Substitutions in a minibinder against brain fatty acid-binding protein

The target was brain fatty acid-binding protein from Siluroidei.

Target sequence: MEAFFASWKTVKSENFDNYLKVIGLNDELRSVANVIKPVYTFSQEDDIVVFKTQTIVSEHEIRFTLGEEFDDKALDGRVCKTVITLDGDKLIQVQKWDSKEATEVREIQDGKLIMTLTCDEVTAVIICEKV

Starting binder: SEEERLASILDSLRFLIKFTKDPEEKKELKRRYADYLARYIIYILKFGSSSNMSKYFDLEGYSDEEKREFPRFLRKYLEEEGLEQYIYFLGDSQ

Predicted starting complex, target first:
Amino acid sequence: MEAFFASWKTVKSENFDNYLKVIGLNDELRSVANVIKPVYTFSQEDDIVVFKTQTIVSEHEIRFTLGEEFDDKALDGRVCKTVITLDGDKLIQVQKWDSKEATEVREIQDGKLIMTLTCDEVTAVIICEKV
Amino acid sequence: SEEERLASILDSLRFLIKFTKDPEEKKELKRRYADYLARYIIYILKFGSSSNMSKYFDLEGYSDEEKREFPRFLRKYLEEEGLEQYIYFLGDSQ
């Protein structure tokens, strides 16, 4: 878990537009999402993991304990039940909403944060560099 | 087109910001940039986007105070244009 505690700037994405389609974003919102490059920050306050997503227009923060489901209102507008677990070196996020499920696997490779997002068999990859 | 006009204004402001030496003039130019960039987001939300606009959203070198102008302008325009369904996009920011 400690390897993730840093700030990570998005530098590249693959297939992200198709992922956004399957999670339900309309064309206009996808156009905005595709041009904004978030910075992701993991930190810890006492026993709580704090995950912050910061863009030029918005900030979003969640506070969670590994393995404990929580309610989250995502920046894309989804109201989700979310659980985040650690499986070896991989941080696994599962989000559920409206009978749909999305899985995000985060891992550190060569000092970069690699995020693999999957919903309805559509997979996107986001690559982030430490700030 | 309107997109091209907004891009031209943003390009001009990026140039002026780069070469303006007076800190107060530079700060005001950055505020104007935040204003037009928020208008550009509104355009995208209403009409979609052409490619290759991510360069305008790179505000490296802006202070936290200067960056806060964006959500302020964006909220204003979302309300004015009847696009309140996108207010959640601001998340925890003002």
């Amino acid at each position: 878990m400690e390897a993730f505690f840093a700030s990570w700037k998005t530098v590249k994405s693959e297939n992200f537009d198709n992922y956004l389609k399957v999670i339900g974003l309309n064309d206009e919102l996808r156009s905005v999402a595709n041009v904004i490059k978030p910075v992701y920050t993991f930190s810890q306050e006492d026993d709580i993991v704090v995950f912050k997503t910061q863009t030029i227009v918005s900030e979003h923060e969640i506070r969670f304990t590994l393995g404990e489901e929580f309610d989250d209102k995502a920046l894309d507008g989804r109201v989700c039940k979310t659980v985040i677990t650690l499986d070896g070196d991989k941080l696994i996020q599962v989000q559920k909403w409206d009978s749909k499920e999305a899985t995000e696997v985060r891992e550190i490779q060569d000092g970069k944060l690699i995020m693999t997002l999957t919903c309805d068999e559509v997979t996107a990859v986001i690559i982030c560099e430490k700030v | 087109s309107e997109e091209e006009r907004l891009a031209s204004i943003l390009d001009s402001l990026r140039f002026l910001i780069k070469f303006t030496k007076d800190p107060e003039e530079k700060k005001e130019l950055k505020r104007r940039y935040a204003d037009y960039l928020a208008r550009y987001i509104i355009y995208i939300l209403k009409f979609g986007s052409s490619s290759n606009m991510s360069k305008y959203f790179d505000l490296e070198g802006y202070s936290d105070e200067e960056k806060r102008e964006f959500p302020r302008f964006l909220r204003k325009y979302l309300e004015e244009e009847g696009l309140e369904q996108y207010i959640y996009f601001l998340g925890d920011s003002q």

All structures and binding effects here were computed rather than measured, and experiments might show otherwise.

1. K67I/P71R was predicted to bind much more tightly than the starting design and became the running best. Both positions lay in the binder's fourth helix and had only grazed the target. I67 now rested against target I56, while R71 lay along target residues I56 to E59, hydrogen-bonded to the backbone of T55 and I56, and formed a salt bridge with E59. Arginine's long stem and charged tip plausibly suited this mixed surface, though either substitution could have contributed.

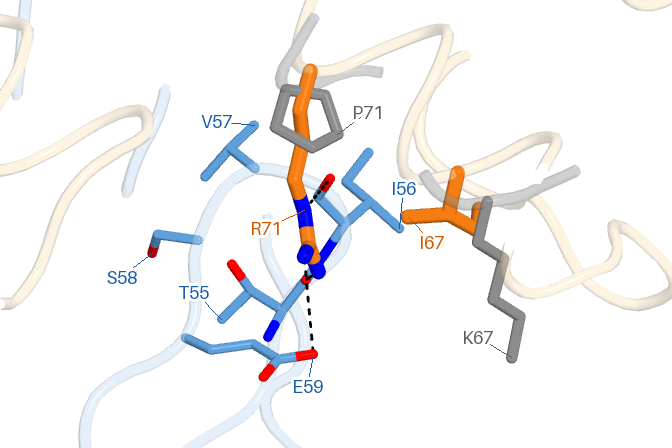
P71R and K67I beside target T55 to E59, with old side chains in gray, new ones in orange and target residues in blue. These views use one predicted model apiece and draw its polar contacts as dashes; some don't hold up in repeat predictions, and the text doesn't count them.

2. I67K/F89V was predicted to weaken binding relative to the running best. The restored lysine lost the contact that isoleucine had made with target I56. In the fifth helix, V89 still met target L29, L75 and D76, but lacked F89's backbone hydrogen bond to S58. Either missing interaction might have mattered.

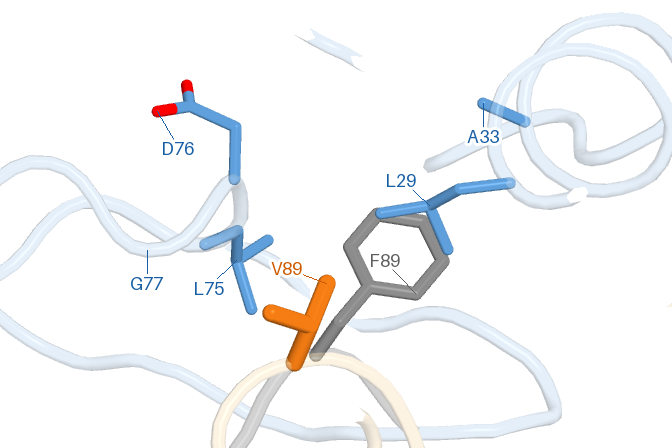
F89V with target L29, A33, L75, D76 and G77.

3. I67F/G91D gave a large predicted loss. Phenylalanine kept position 67 against target I56. In the fifth helix, G91 had shared a backbone hydrogen bond with target V57, whereas aspartate only brushed S58, and binder F89 lost its own bond to target S58. A charged side chain in place of glycine may have hindered the backbone's close approach.

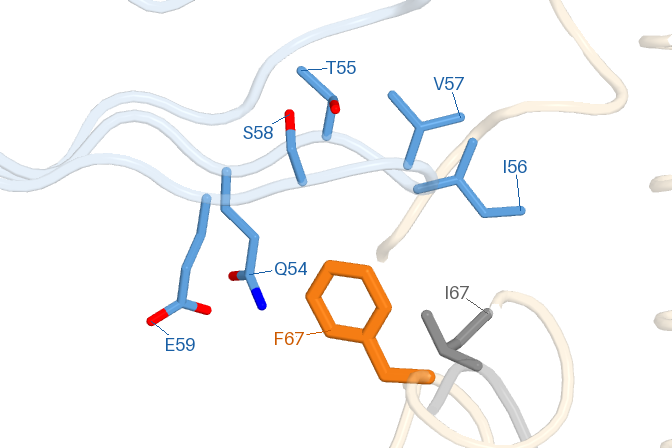
I67F beside the target stretch from Q54 to E59.

4. I44V/R71K was expected to be a much weaker binder. The variant could not be placed reliably on the target, so its contacts were unknown. I44, in the second helix, had made only glancing contacts, while R71 had bonded to target T55, I56 and E59. Lysine keeps the charge but lacks arginine's broad hydrogen-bonding group, which may have been the greater cost.

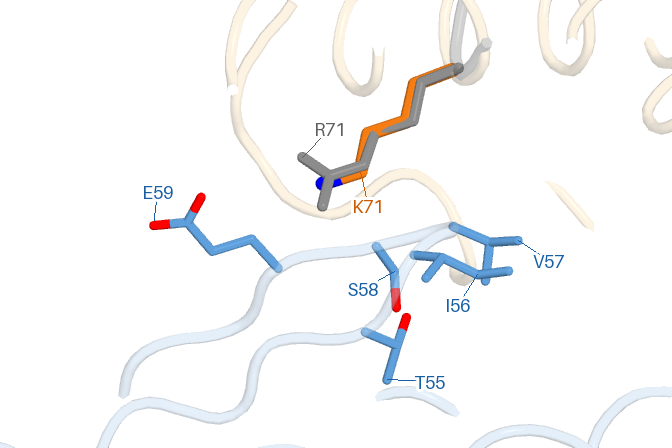
R71K with target T55, I56, V57, S58 and E59.

5. L45H/F57M was predicted to be highly damaging, and no dependable binding arrangement emerged. L45, in the second helix, had touched target L29, and F57, in the third, had covered target V35, I36 and I56. A more polar histidine and a flexible, ringless methionine were probably poorer partners for these hydrophobic residues.

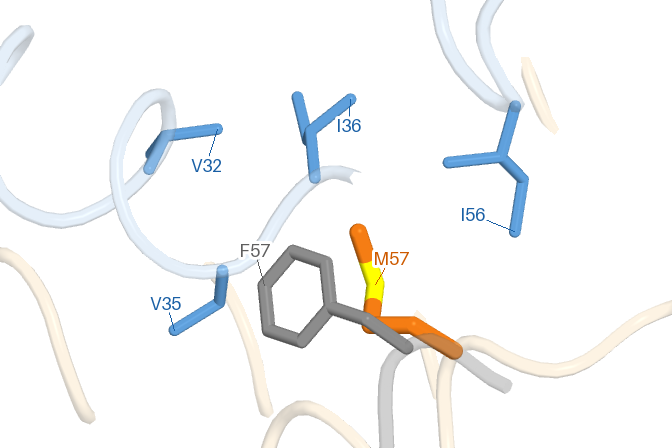
F57M with target V32, V35, I36 and I56.

6. Y88E/F89I was predicted to be tolerated, with binding about unchanged, and was not carried forward. Y88 had touched target K73 and G77 and bonded to the K73 backbone; glutamate formed a salt bridge with that lysine instead. I89 preserved the contacts with target L29 and D76 and the backbone bond to S58. Neither aromatic ring appeared essential in this setting.

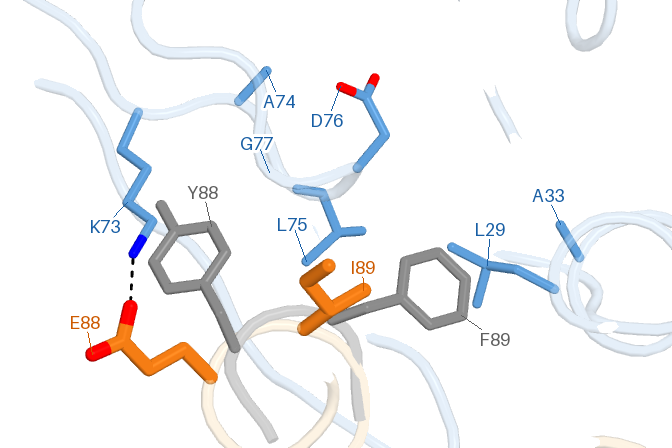
F89I and Y88E with target L29, A33 and K73 to G77.

7. F57Y/R71V was predicted to bind much more weakly, and its position on the target was uncertain. Tyrosine added a hydroxyl where F57 had faced hydrophobic target residues. Valine could supply neither R71's side-chain hydrogen bonds nor its salt bridge to target E59. Both were plausible causes.

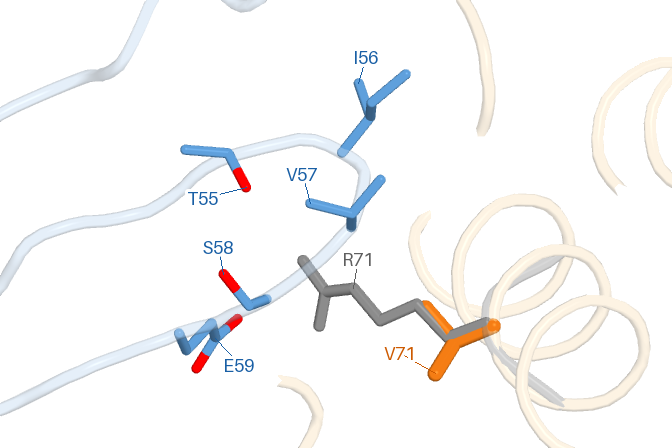
R71V, with the variant superimposed on the earlier design's pose, beside target T55 to E59.

8. L78A/D92R brought a predicted gain, and both substitutions joined the running best. Position 78, in the fourth helix, made no lasting target contact before or after. D92, in the fifth, had none either, but arginine reached target H60 and K73, hydrogen-bonding to the histidine and to the lysine's backbone. Binder L45, M53 and F57 also gained contact with target V32, while I67 left target I56. Arginine's reach seemed the likelier explanation, although it was not tested alone.

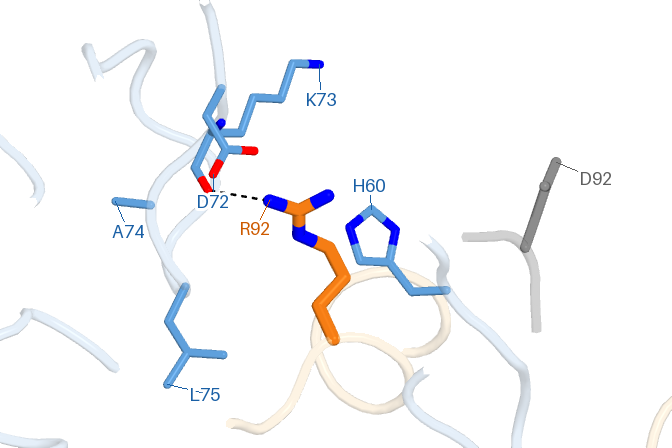
D92R, with the old binder superimposed on the new pose, beside target H60 and D72 to L75.

9. F47E/L90D was predicted to weaken binding greatly. In the running best, L90 of the fifth helix sat among target L29, V32, A33 and I36. Aspartate held none of these contacts, and the binder shifted on the target. F47, in the second helix, had only skimmed target E28, and glutamate made no stable contact. Offering a charge to the hydrophobic patch around position 90 was probably the larger problem.

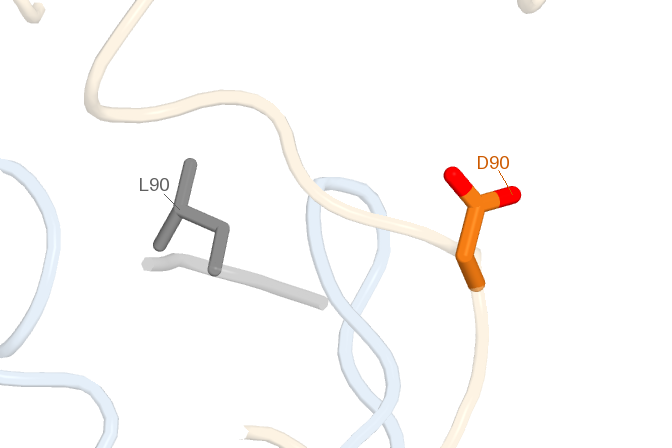
L90D, with the old binder superimposed on the new pose.

10. Y86A/L90Y was expected to be a weaker binder. Alanine removed the fifth helix's hydrogen bond from Y86 to target N26 and left only a faint contact with L29. Y90 retained leucine's hydrophobic partners, added target V57 and bonded to the L29 backbone. However, binder R92 lost its bond to the target K73 backbone and came near that lysine's positive charge. These costs may have outweighed the added contacts.

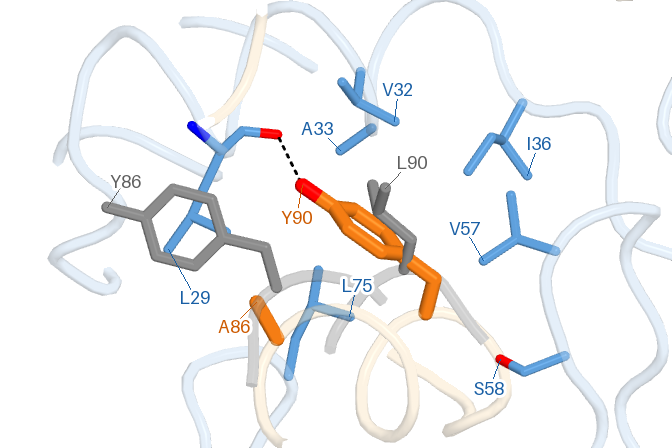
L90Y and Y86A with target L29, V32, A33, I36, V57, S58 and L75.

11. Y86P/F89R produced a large predicted loss. Proline gave up the bond to target N26 and may have strained the helix. F89 had lain against target L29, D76 and G77, whereas arginine sat near target K73, where like charges would repel. The binder moved, and its L90 lost contact with target V32 and A33.

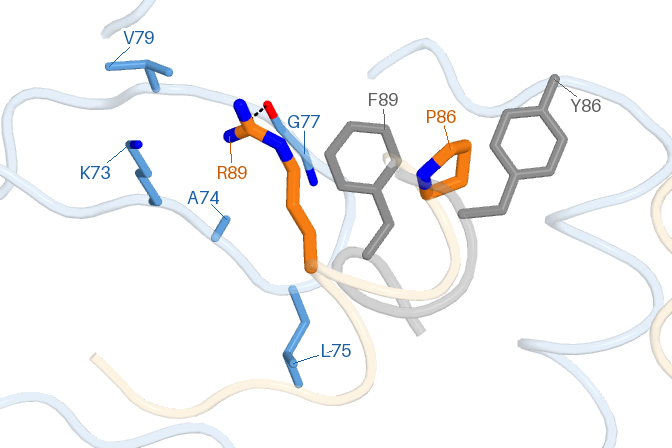
F89R and Y86P, with the old binder superimposed on the new pose, near target K73, A74, L75, G77 and V79.

12. S54F/G91L was predicted to bind far more weakly. Position 54, in the third helix, touched target V35 with either side chain. L91 met target V57 but lost glycine's backbone bond to S58, and its neighbour L90 lost target I36. Binder M53 and F57 also parted from target V32. The extra bulk may have pried apart surfaces that already fitted.

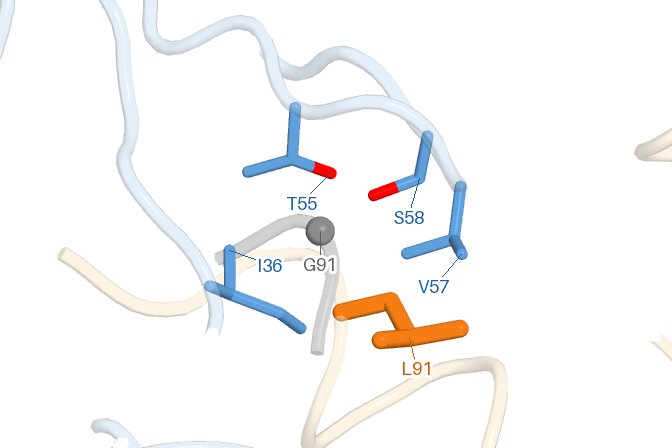
G91L with target I36, T55, V57 and S58.

13. R71Y/G91A was predicted to be severely damaging, and yielded no trustworthy complex. Tyrosine could not reproduce R71's salt bridge with target E59, and alanine added a methyl group where G91's backbone had bonded to target S58. Whether so small an addition mattered could not be separated from the removal of arginine.

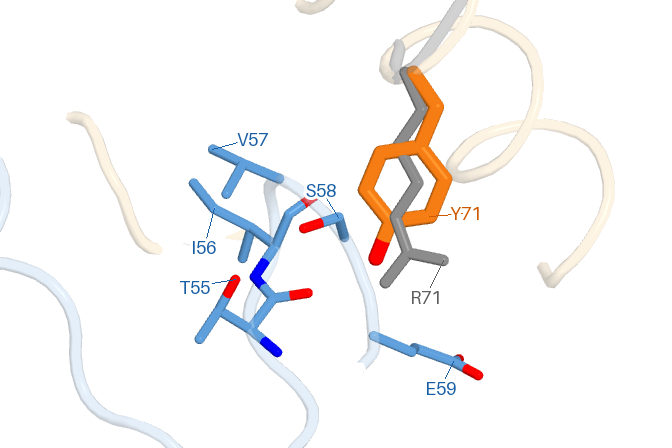
R71Y, with the variant superimposed on the earlier design's pose, beside target T55 to E59.

14. R71N/L90F was expected to be a far weaker binder, and its placement remained unresolved. Asparagine can donate hydrogen bonds, but it is neutral and was probably too short to span target T55, I56 and E59. Phenylalanine kept position 90 hydrophobic, though its ring may have fitted less well against target L29, V32, A33 and I36.

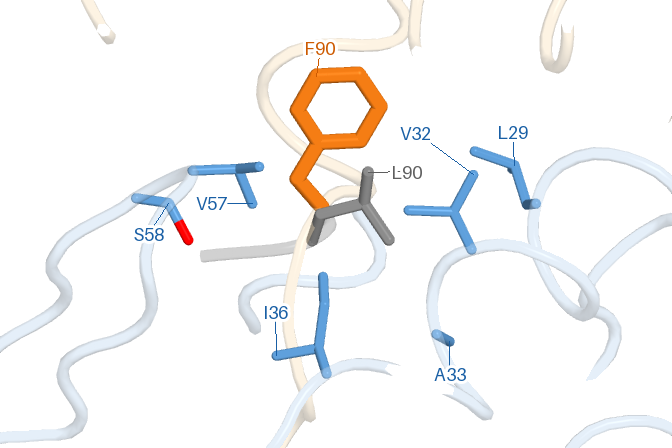
L90F with target L29, V32, A33, I36, V57 and S58.

15. G48V/F57N led to a large predicted loss. Valine, in a binder loop, reached target D27 and E28, where glycine had hardly made contact. N57 kept target I56 and bonded to the V35 backbone, but gave up the ring's hydrophobic contacts with V32, V35 and I36. Binder L45, M53 and F70 lost contacts too. The new interactions apparently could not replace that hydrophobic cover.

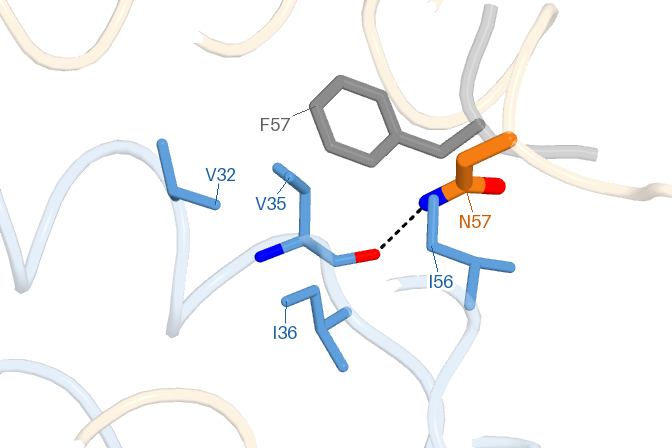
F57N with target V32, V35, I36 and I56.

16. F89A/Q94H was predicted to strengthen binding and became the running best. At the binder's C terminus, Q94 had touched target Y40 and L117. Histidine kept both, added M115 and I126, and hydrogen-bonded to Y40 and E104; a ring with polar nitrogens plausibly suited this partly hydrophobic site. A89 exchanged target L29, D76 and G77 for L75, while binder Y88 gained target H60 and a bond to the K73 backbone. Alanine may therefore have helped by making room.

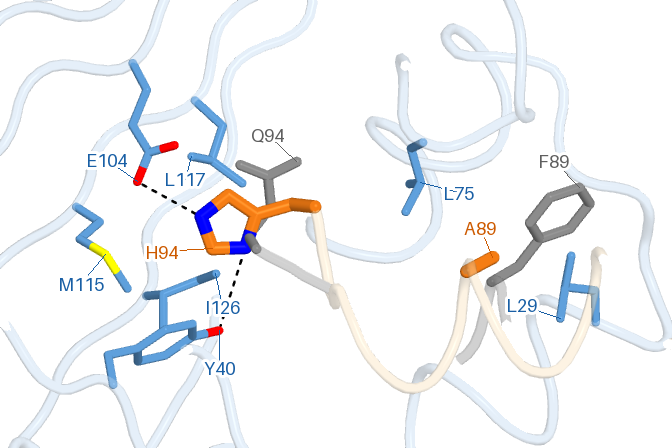
Q94H and F89A with target L29, Y40, L75, E104, M115, L117 and I126.

17. R71P/G91D was predicted to bind more weakly. Proline stayed against target I56, V57 and S58 but lost arginine's hydrogen bonds and salt bridge. D91 hydrogen-bonded to target S58 and H60, which glycine had only grazed in this running best. Aspartate could thus find partners here, but seemingly too little was gained to offset the changes around position 71.

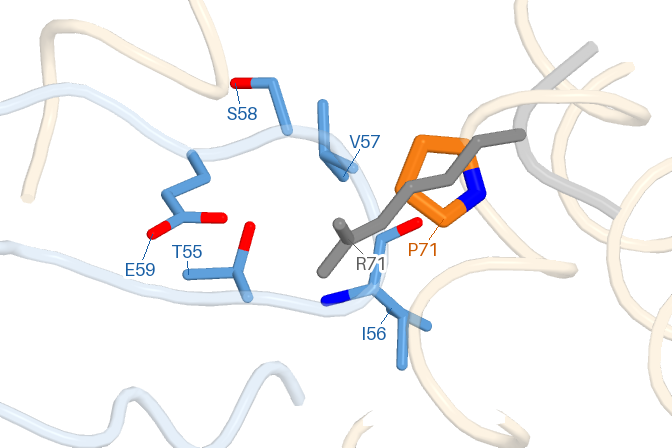
R71P with target T55, I56, V57, S58 and E59.

18. L59D/S93E was predicted to weaken binding sharply. Both positions lay in binder loops. D59 remained against target I56, setting a charge beside a hydrophobic side chain. S93 had touched target P38 and hydrogen-bonded to Y40, whereas glutamate met target F16 instead. Binder Y88 also lost its hold on target H60 and K73. Two carboxylates in nonpolar surroundings were a likely burden.

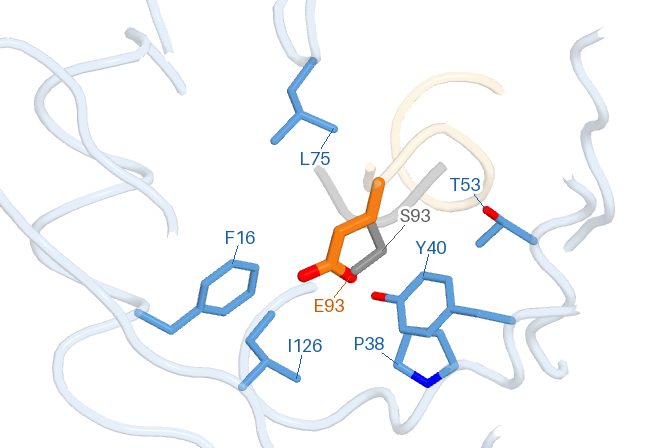
S93E with target F16, P38, Y40, T53, L75 and I126.

The overall best was variant 16, carrying K67I/P71R/L78A/F89A/D92R/Q94H. It was predicted to bind much more tightly than the starting design, with a confidently modelled interface.

Final binder: SEEERLASILDSLRFLIKFTKDPEEKKELKRRYADYLARYIIYILKFGSSSNMSKYFDLEGYSDEEIREFRRFLRKYAEEEGLEQYIYALGRSH

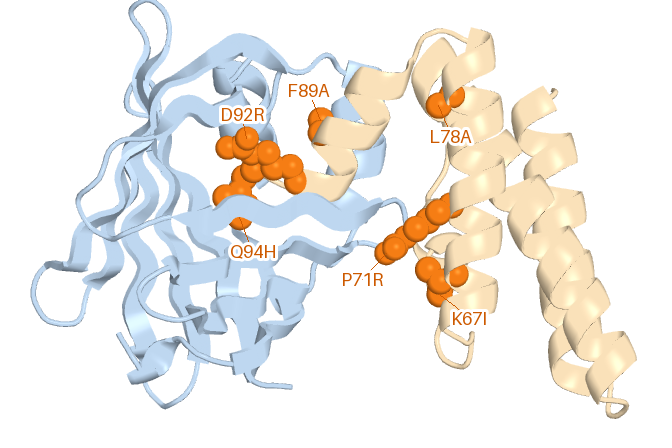
The whole final complex, with the target in pale blue, the binder in pale orange and side chains that differ from the start as orange spheres.

The predictions favored hydrophobic cover for target L29, V32, V35, I36, I56 and V57. Binder F57 and L90 each spanned several of these residues, supported by I44, L45, M53, L59, F70 and L74. Around this core, they favored arginine at binder position 71, bonding to the target's T55 and I56 backbone and to E59, and arginine at 92, reaching target D72, K73 and Q95. Binder Y86 bonded to target N26, while S93 and H94 engaged target Y40, with the histidine also reaching E104. Binder positions 88 and 89 seemed more flexible, and 89 did not need a large side chain.

The predictions argued against replacing binder R71, even with lysine, and against enlarging G91, since every variant that did either was a predicted loss. They also disfavored acidic residues at binder positions 59, 90 and 93, arginine at 89 near target K73, and the tested replacements of F57, Y86 and L90. Because substitutions always came in pairs, each of these preferences remained an inference about what this target wants.